Mutational analysis of a minibinder designed against PaaJ

The target was phenylacetate-CoA oxygenase subunit PaaJ from a Bacteroidota bacterium.

Target sequence: MNLTPAQVREWLKPIPDPELPSVSIVDMGLIGDIRVAEGKVQVELIPTFAGCPAIALLKSQISERLKAAGIEAEVFVSYQRAWTPERMSPAAWEGLRKAGFAVPRHLSSDPERLFSEVSCPRCGSEAVSLTSPFGPTACRAIFRCHACGEAFELFKPPV

Starting binder sequence: SRRRRLREMIVMYLRERIRIDQAEYDRLMAEAEESEEARGMAIQLLRRIERAREWLAKYIELLNQ

Predicted complex (target, then binder):
């Protein structure tokens, strides 16, 4: 079978992000370069942070998905490329919003800008406060909306 | 003030982030001689730690004003 890298990427698209199940790993930008040569496929994995505990799970899911399609693949973690939010597609951002996450207004490495420019995803109010800079994982923070009373999570890049 | 309270939370966040990342870095370095993957992840993690330390120093200075 003469697969292209684009076809392989499409085959991987249904795999959900383990932290954000409503979002594809492809749309999250976790799949880097794909090389297809001599019936073998190499897939570069770019995890959202270096110590991500889900790396082994993702490698297994990618390999098993491709094996089910008759594709022998090697999955390797990139050590030369770091994940950045610019790798996320519009579908990934929309998936977060539909799941009820706040998203950053501007991507910034400055924590003050990241935490202070937040709107409630339920009512749109800017009358919100950070209650914990840590959510269930490093990429989440917990806020409270003072207009509607709801707690919500911000998806944020690791700093 | 609200701004000062946010900055205090940021300092607390950055200190804890660095502590967690340092522990993971140490774990990866135990594997680094035999795993290019572990070495690469450790390098990326070190860069994150260094960036967090730079921000931490900035926010500590701001809070001391």
């Amino acid at each position: 079978m003469n697969l292209t890298p684009a076809q392989v990427r499409e085959w991987l698209k249904p795999i959900p992000d383990p932290e954000l199940p409503s979002v594809s790993i492809v749309d999250m930008g976790l799949i880097g370069d794909i090389r297809v040569a001599e019936g073998k496929v190499q897939v570069e994995l770019i995890p959202t942070f270096a110590g991500c505990p889900a790396i082994a799970l993702l490698k297994s899911q990618i390999s098993e998905r491709l094996k089910a399609a008759g594709i022998e693949a090697e999955v390797f973690v990139s050590y030369q490329r770091a994940w950045t939010p610019e790798r996320m597609s519009p579908a990934a951002w929309e998936g977060l919003r539909k799941a009820g996450f706040a998203v950053p207004r501007h991507l910034s490495s400055d924590p003050e800008r990241l935490f202070s420019e937040v709107s409630c995803p339920r009512c749109g109010s800017e009358a919100v406060s950070l209650t914990s800079p840590f959510g269930p994982t490093a990429c989440r923070a917990i806020f409270r909306c003072h207009a509607c009373g709801e707690a919500f999570e911000l998806f944020k890049p690791p700093v | 003030s609200r701004r000062r309270r946010l900055r205090e939370m940021i300092v607390m966040y950055l200190r804890e982030r660095i502590r967690i990342d340092q522990a993971e870095y140490d774990r990866l370095m135990a594997e680094a001689e035999e795993s290019e993957e572990a070495r690469g992840m450790a390098i990326q993690l070190l860069r994150r730690i260094e960036r967090a330390r730079e921000w931490l120093a900035k926010y500590i200075e701001l809070l001391n004003q």

All structures and binding effects described here were predicted by computation, not measured.

1. L14A/R17K was predicted to bind far worse than the starting design and was discarded. Binder Leu14 had made no lasting target contact, and binder Arg17 had only grazed target Ala138. The mutant could not be placed reliably on the target, a result those sparse contacts did not explain.

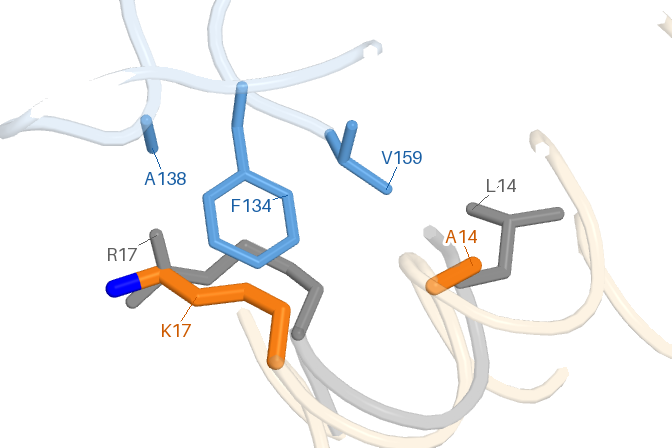
L14A/R17K with target Phe134, Ala138 and Val159, showing old side chains in gray, new ones in orange and target residues in blue. Dashes in these pictures mark polar contacts in a single prediction; only those that persist from model to model count as bonds in the text.

2. M41Q/I43P scored about level with the starting design and was not kept. In the binder's second helix, Gln41 lay against target Val77 as methionine had, and added a hydrogen bond to the target Gly51 backbone. Glutamine's similar length and flexibility may have let it substitute. Binder position 43 had no steady target contact as isoleucine or proline.

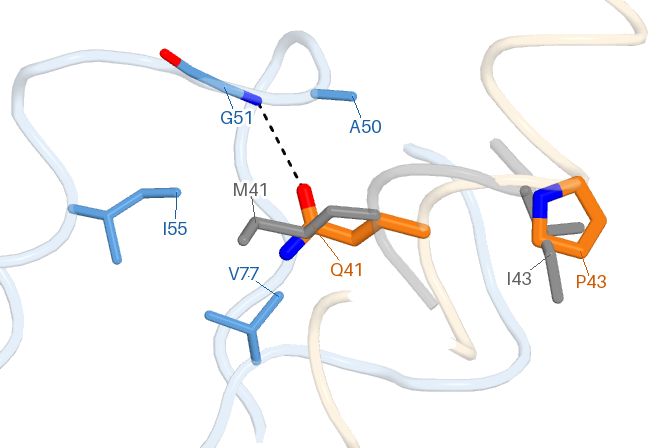
M41Q/I43P with target Ala50, Gly51, Ile55 and Val77.

3. E16Q/E24D/E36V was predicted to leave binding essentially unchanged, and the starting design was retained. Binder Gln16 preserved glutamate's packing against target Phe134, suggesting that this contact needed no charge. The shorter binder Asp24 nearly lost touch with target Gly51, while binder Val36 rested on target Tyr79, which glutamate had only brushed.

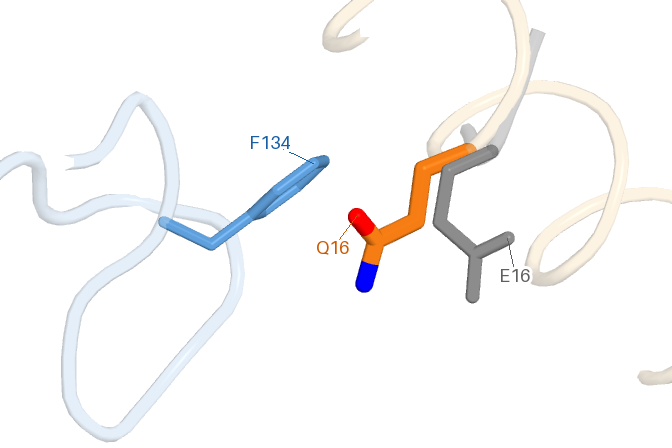
E16Q with target Phe134.

4. L14Q/R39K/M41S scored far below the starting design and was rejected. No dependable binding arrangement emerged. Of the replaced binder residues, only Met41 had steadily engaged the target, at Val77. Serine may have been too short for that role, but the simultaneous loss of binder Leu14 offered another explanation.

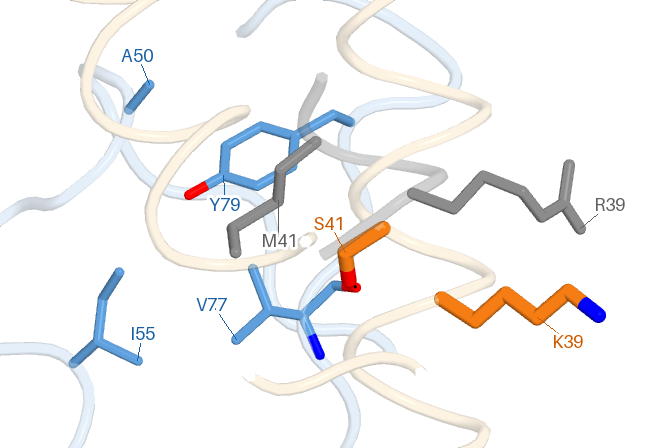
R39K/M41S with target Ala50, Ile55, Val77 and Tyr79.

5. R7K/E16F/E24L was predicted to bind more weakly than the starting design and was dropped. Binder Lys7 kept the salt bridge to target Glu112 but lacked arginine's packing against it. Binder Phe16 and Leu24 met target Phe134 and Gly51, respectively, as the glutamates had, so the added hydrophobic surface found no new partners. A new backbone hydrogen bond between binder Glu37 and target Tyr79 apparently did not compensate.

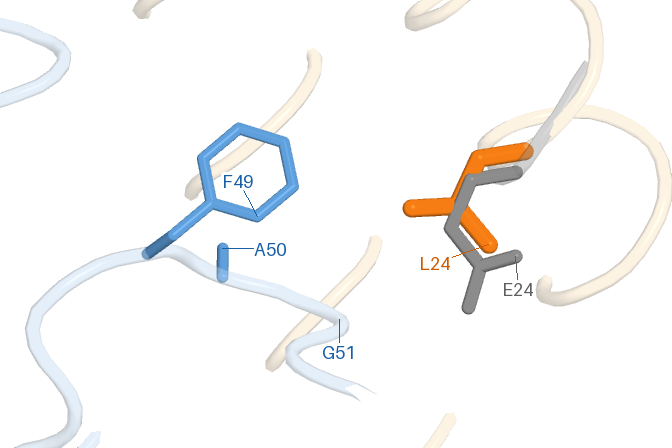
E24L with target Phe49, Ala50 and Gly51.

6. Q22E/Q44L scored on a par with the starting design and was not adopted. Binder Leu44 still packed against target Tyr79 and Ala82 but gave up glutamine's hydrogen bonds to the target backbone at Ser78, Tyr79 and Arg81. Those bonds therefore seemed dispensable. Binder position 22 formed no persistent target contact in either design.

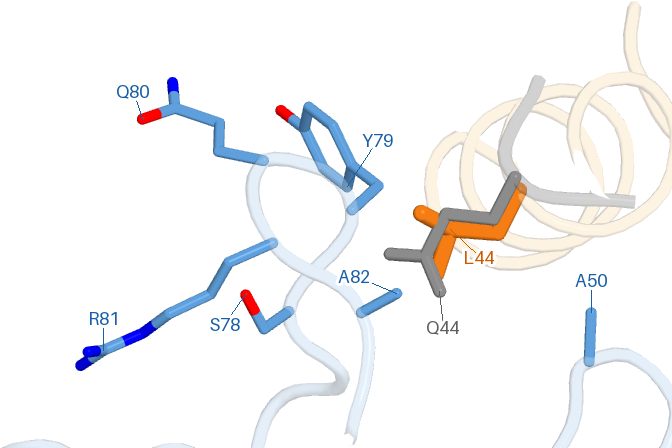
Q44L with target Ser78, Tyr79, Arg81 and Ala82.

7. L14N/E16Q was predicted to impair binding severely, and the starting design remained the best design so far. The mutant had no reliably modelled position on the target. Because E16Q had been tolerated in mutant 3, and mutants 1 and 4 had also removed binder Leu14, L14N was the likelier cause. Leucine may have supported the binder's own fold.

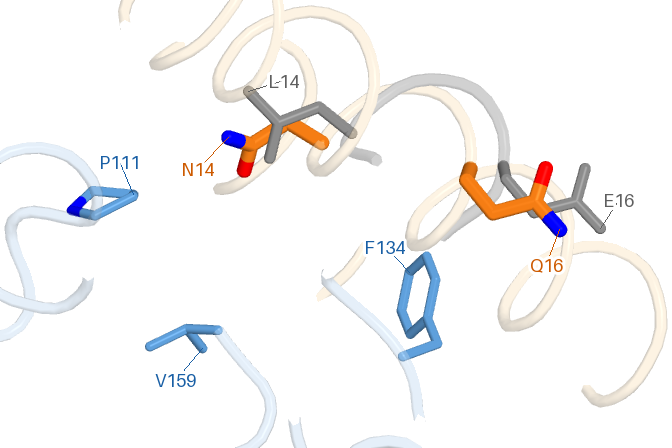
L14N/E16Q with target Pro111, Phe134 and Val159.

8. Y13Q/R17Q/Y59F was predicted to bind worse than the starting design and was set aside. Binder Tyr13 had packed against target Pro133 and Phe134 and hydrogen-bonded to target Lys156. Its replacement bonded instead to target Ser132 and the Thr131 backbone, and the binder shifted, bringing its Leu14 and Gln17 onto target Phe134. Lacking a hydroxyl, binder Phe59 lost the hydrogen bond to target Asp110. Removing either tyrosine could have been responsible.

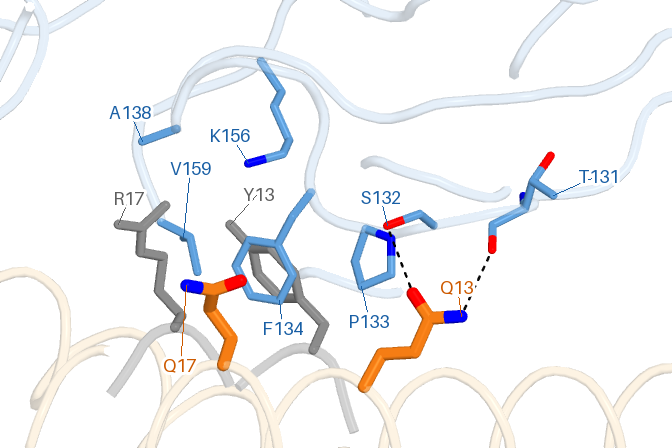
Y13Q/R17Q with target Thr131, Ser132, Pro133, Phe134 and Lys156.

9. R17Q/W55Y was predicted to improve binding and became the best design so far. Binder Tyr55 covered target Ser109, Asp110 and Pro111 as tryptophan had, though without the hydrogen bond to the Ser109 backbone. Binder Gln17 merely skimmed target Pro158. Binder Tyr13 lost its hydrogen bond to target Lys156 but gained packing against target Pro111 and Phe115. The smaller ring at binder position 55 may have allowed this closer nonpolar fit, although neither mutation was tested alone.

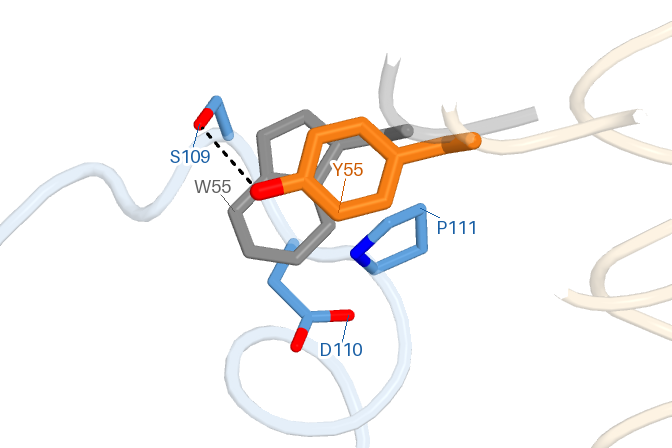
W55Y with target Ser109, Asp110 and Pro111.

10. I10Y/Y13S scored far below mutant 9 and was discarded. Binder Ile10 had fitted against target Pro111, Glu112 and Phe115, whereas tyrosine there met target Pro111 and Pro133. Binder Ser13 retained target Pro133 and Phe134 but no longer reached Pro111, Phe115 or Lys156, and the binder moved on the target. A ring added one helical turn away apparently could not replace the one removed.

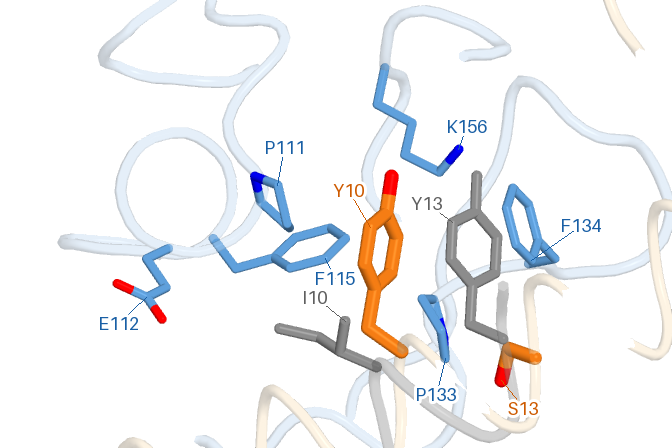
I10Y/Y13S with target Pro111, Glu112, Phe115, Pro133, Phe134 and Lys156.

11. M9L/M12I was predicted to bind more tightly than mutant 9 and was carried forward. Binder Leu9 kept methionine's contact with target Leu130 but not with Pro133. Binder Ile12, like its predecessor, made only glancing contact near target Phe134, and the salt bridge from binder Arg3 to target Glu112 disappeared. These contacts did not explain the gain, though less flexible side chains may have cost less to immobilize.

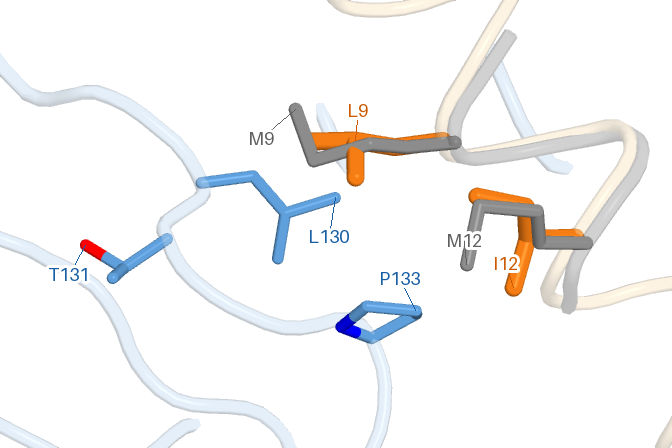
M9L/M12I with target Leu130, Thr131 and Pro133.

12. E8R/R53K was predicted to bind about as well as mutant 11 and was not kept. Neither binder position engaged the target consistently before or after, which probably explained why even a charge reversal was tolerated.

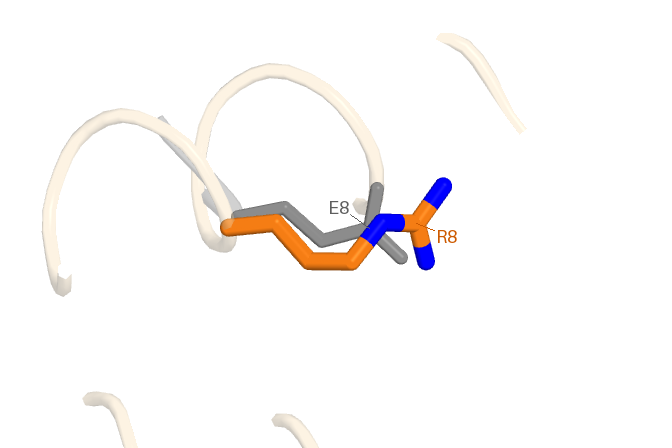
E8R, with no target residue near enough to be drawn.

13. R7H/E50D scored roughly the same as mutant 11, which stayed the best design so far. Binder His7 replaced arginine's salt bridge to target Glu112 with a hydrogen bond, while binder Arg3 regained its salt bridge to that glutamate, perhaps balancing the exchange. Binder position 50 had no stable target contact with either acidic side chain.

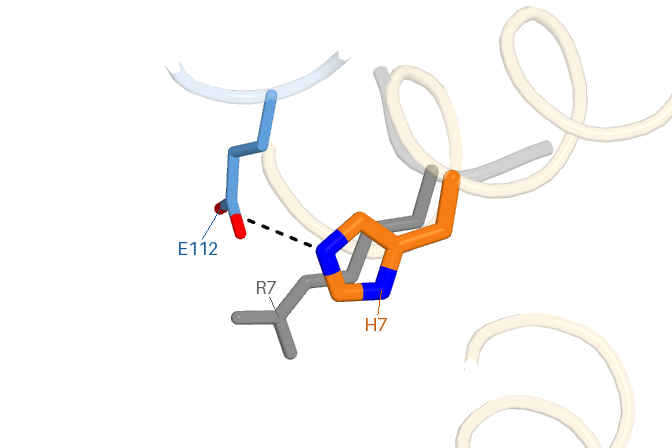
R7H with target Glu112.

14. R7H/E24N/L45A was predicted to bind better than mutant 11 and replaced it. Binder His7 and Arg3 engaged target Glu112 as in mutant 13, suggesting that the gain arose from the other mutations. Binder Asn24 only brushed target Gly51, where glutamate had packed, and binder Ala45 gave up leucine's contact with target Ala50. Meanwhile, binder Arg27 gained a hydrogen bond to the target Gly51 backbone. Smaller side chains may have let this target loop settle against the binder.

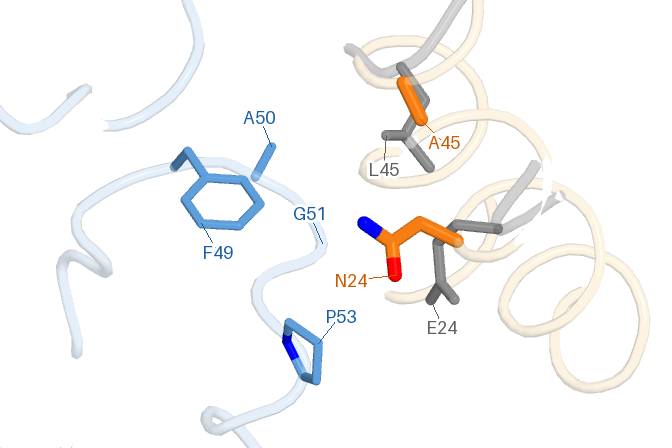
E24N/L45A with target Phe49, Ala50, Gly51 and Pro53.

15. E37F/M41L was predicted to bind much more weakly than mutant 14 and was rejected. Binder Glu37 had formed a salt bridge with target Lys59 and a hydrogen bond to the target Val77 backbone. Phenylalanine could supply neither and lay against target Ser78, Tyr79 and Arg81. Binder Leu41 lost methionine's close fit against target Ala50, Gly51, Ile55 and Val77. Both losses plausibly contributed.

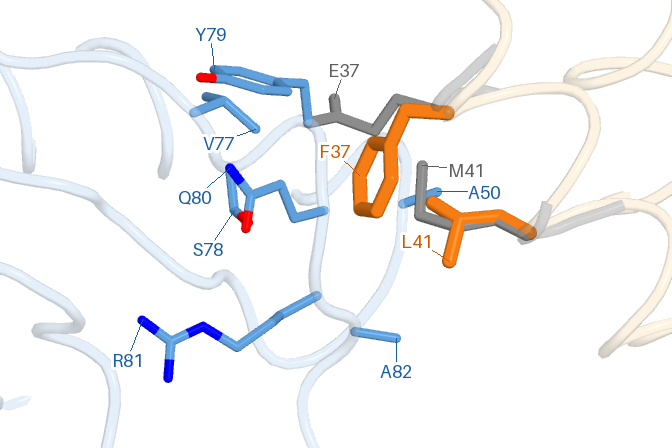
E37F/M41L, with the old binder superimposed on the new pose, alongside target Ala50, Val77, Ser78, Tyr79 and Arg81.

16. L9V/M41W scored far below mutant 14 and was dropped. The shorter binder Val9 scarcely reached target Leu130. Binder Trp41 added contacts with target Pro47 and Phe49 but left Gly51, and the hydrogen bonds from binder Arg27 and Arg48 to the target Gly51 and Ala50 backbones vanished, as they had in mutant 15. The bulky ring may have disturbed the fit of this loop, though its effect could not be separated from that of L9V.

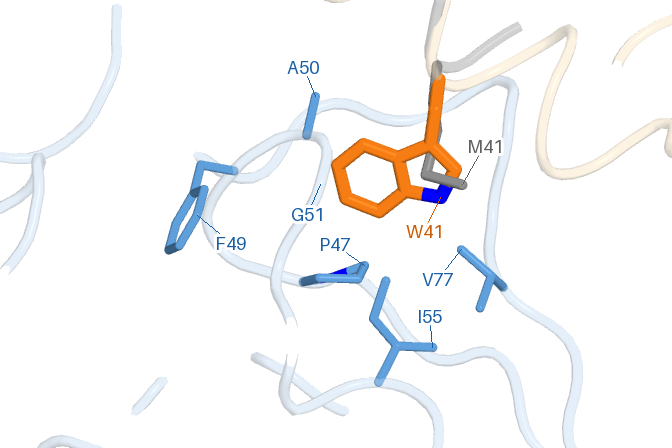
M41W with target Pro47, Phe49, Ala50, Gly51, Ile55 and Val77.

17. E16A/Q17F was predicted to impair binding greatly relative to mutant 14 and was not adopted. Binder Ala16 still touched target Phe134, and binder Phe17 packed against target Pro158, which glutamine had only grazed. However, binder Tyr13 lost target Pro111, and binder Arg27 and Met41 lost target Gly51. These disruptions seemingly outweighed new contacts, including a hydrogen bond from binder Tyr55 to target Ser109.

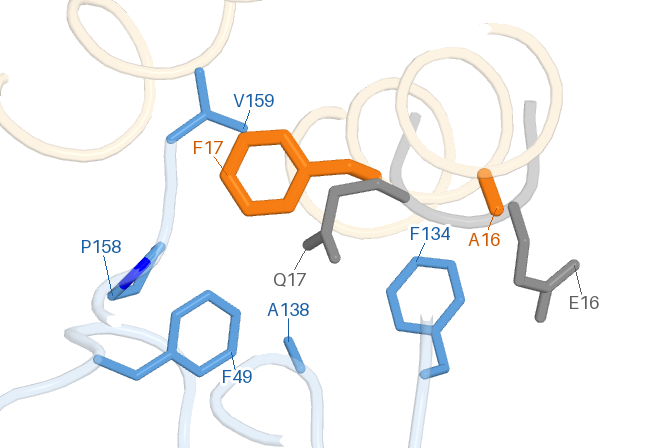
E16A/Q17F with target Phe134, Ala138 and Pro158.

Mutant 14 was the best design overall. It carried R7H/M9L/M12I/R17Q/E24N/L45A/W55Y, had a confidently modelled interface and was predicted to bind far better than the starting design.

Final binder sequence: SRRRRLHELIVIYLREQIRIDQANYDRLMAEAEESEEARGMAIQALRRIERAREYLAKYIELLNQ

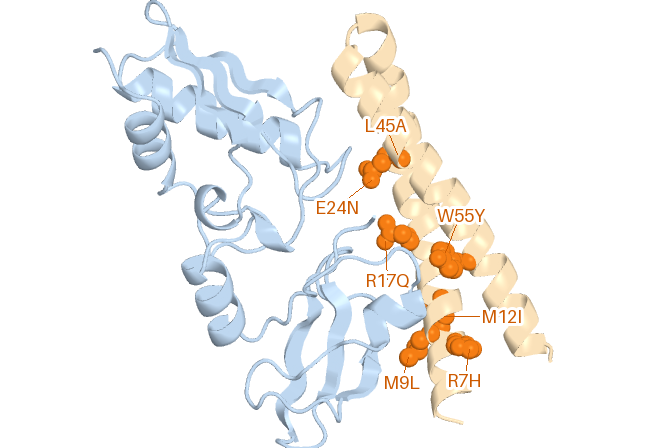
The final complex, with the target in pale blue, the binder in pale orange and side chains that differ from the start as orange spheres.

On the binder's first helix, the predictions favored a hydrophobic face: Leu9 against target Leu130, Ile10 and Leu14 against target Pro111, and aromatic Tyr13 spanning target Pro111, Phe115, Pro133 and Phe134. Basic or hydrogen-bonding side chains at binder positions 3 and 7 suited target Glu112, and glutamate or glutamine at binder position 16 suited target Phe134.

On the second helix, they favored acidic Glu37 opposite target Lys59, a slender, flexible residue such as Met41 against target Ile55 and Val77, and tyrosines at positions 55 and 59 along the target's Ser109 to Glu112 stretch. Compact residues at binder positions 24 and 45 accompanied hydrogen bonds from binder Arg27 and Arg48 to the target backbone at Gly51 and Ala50.

Because mutations were always combined, these individual preferences remained inferences. With that limit, the predictions argued against replacing binder Leu14 or Tyr13, placing large aromatics at binder positions 10, 16, 17 or 37, and using branched or bulky side chains at binder position 41.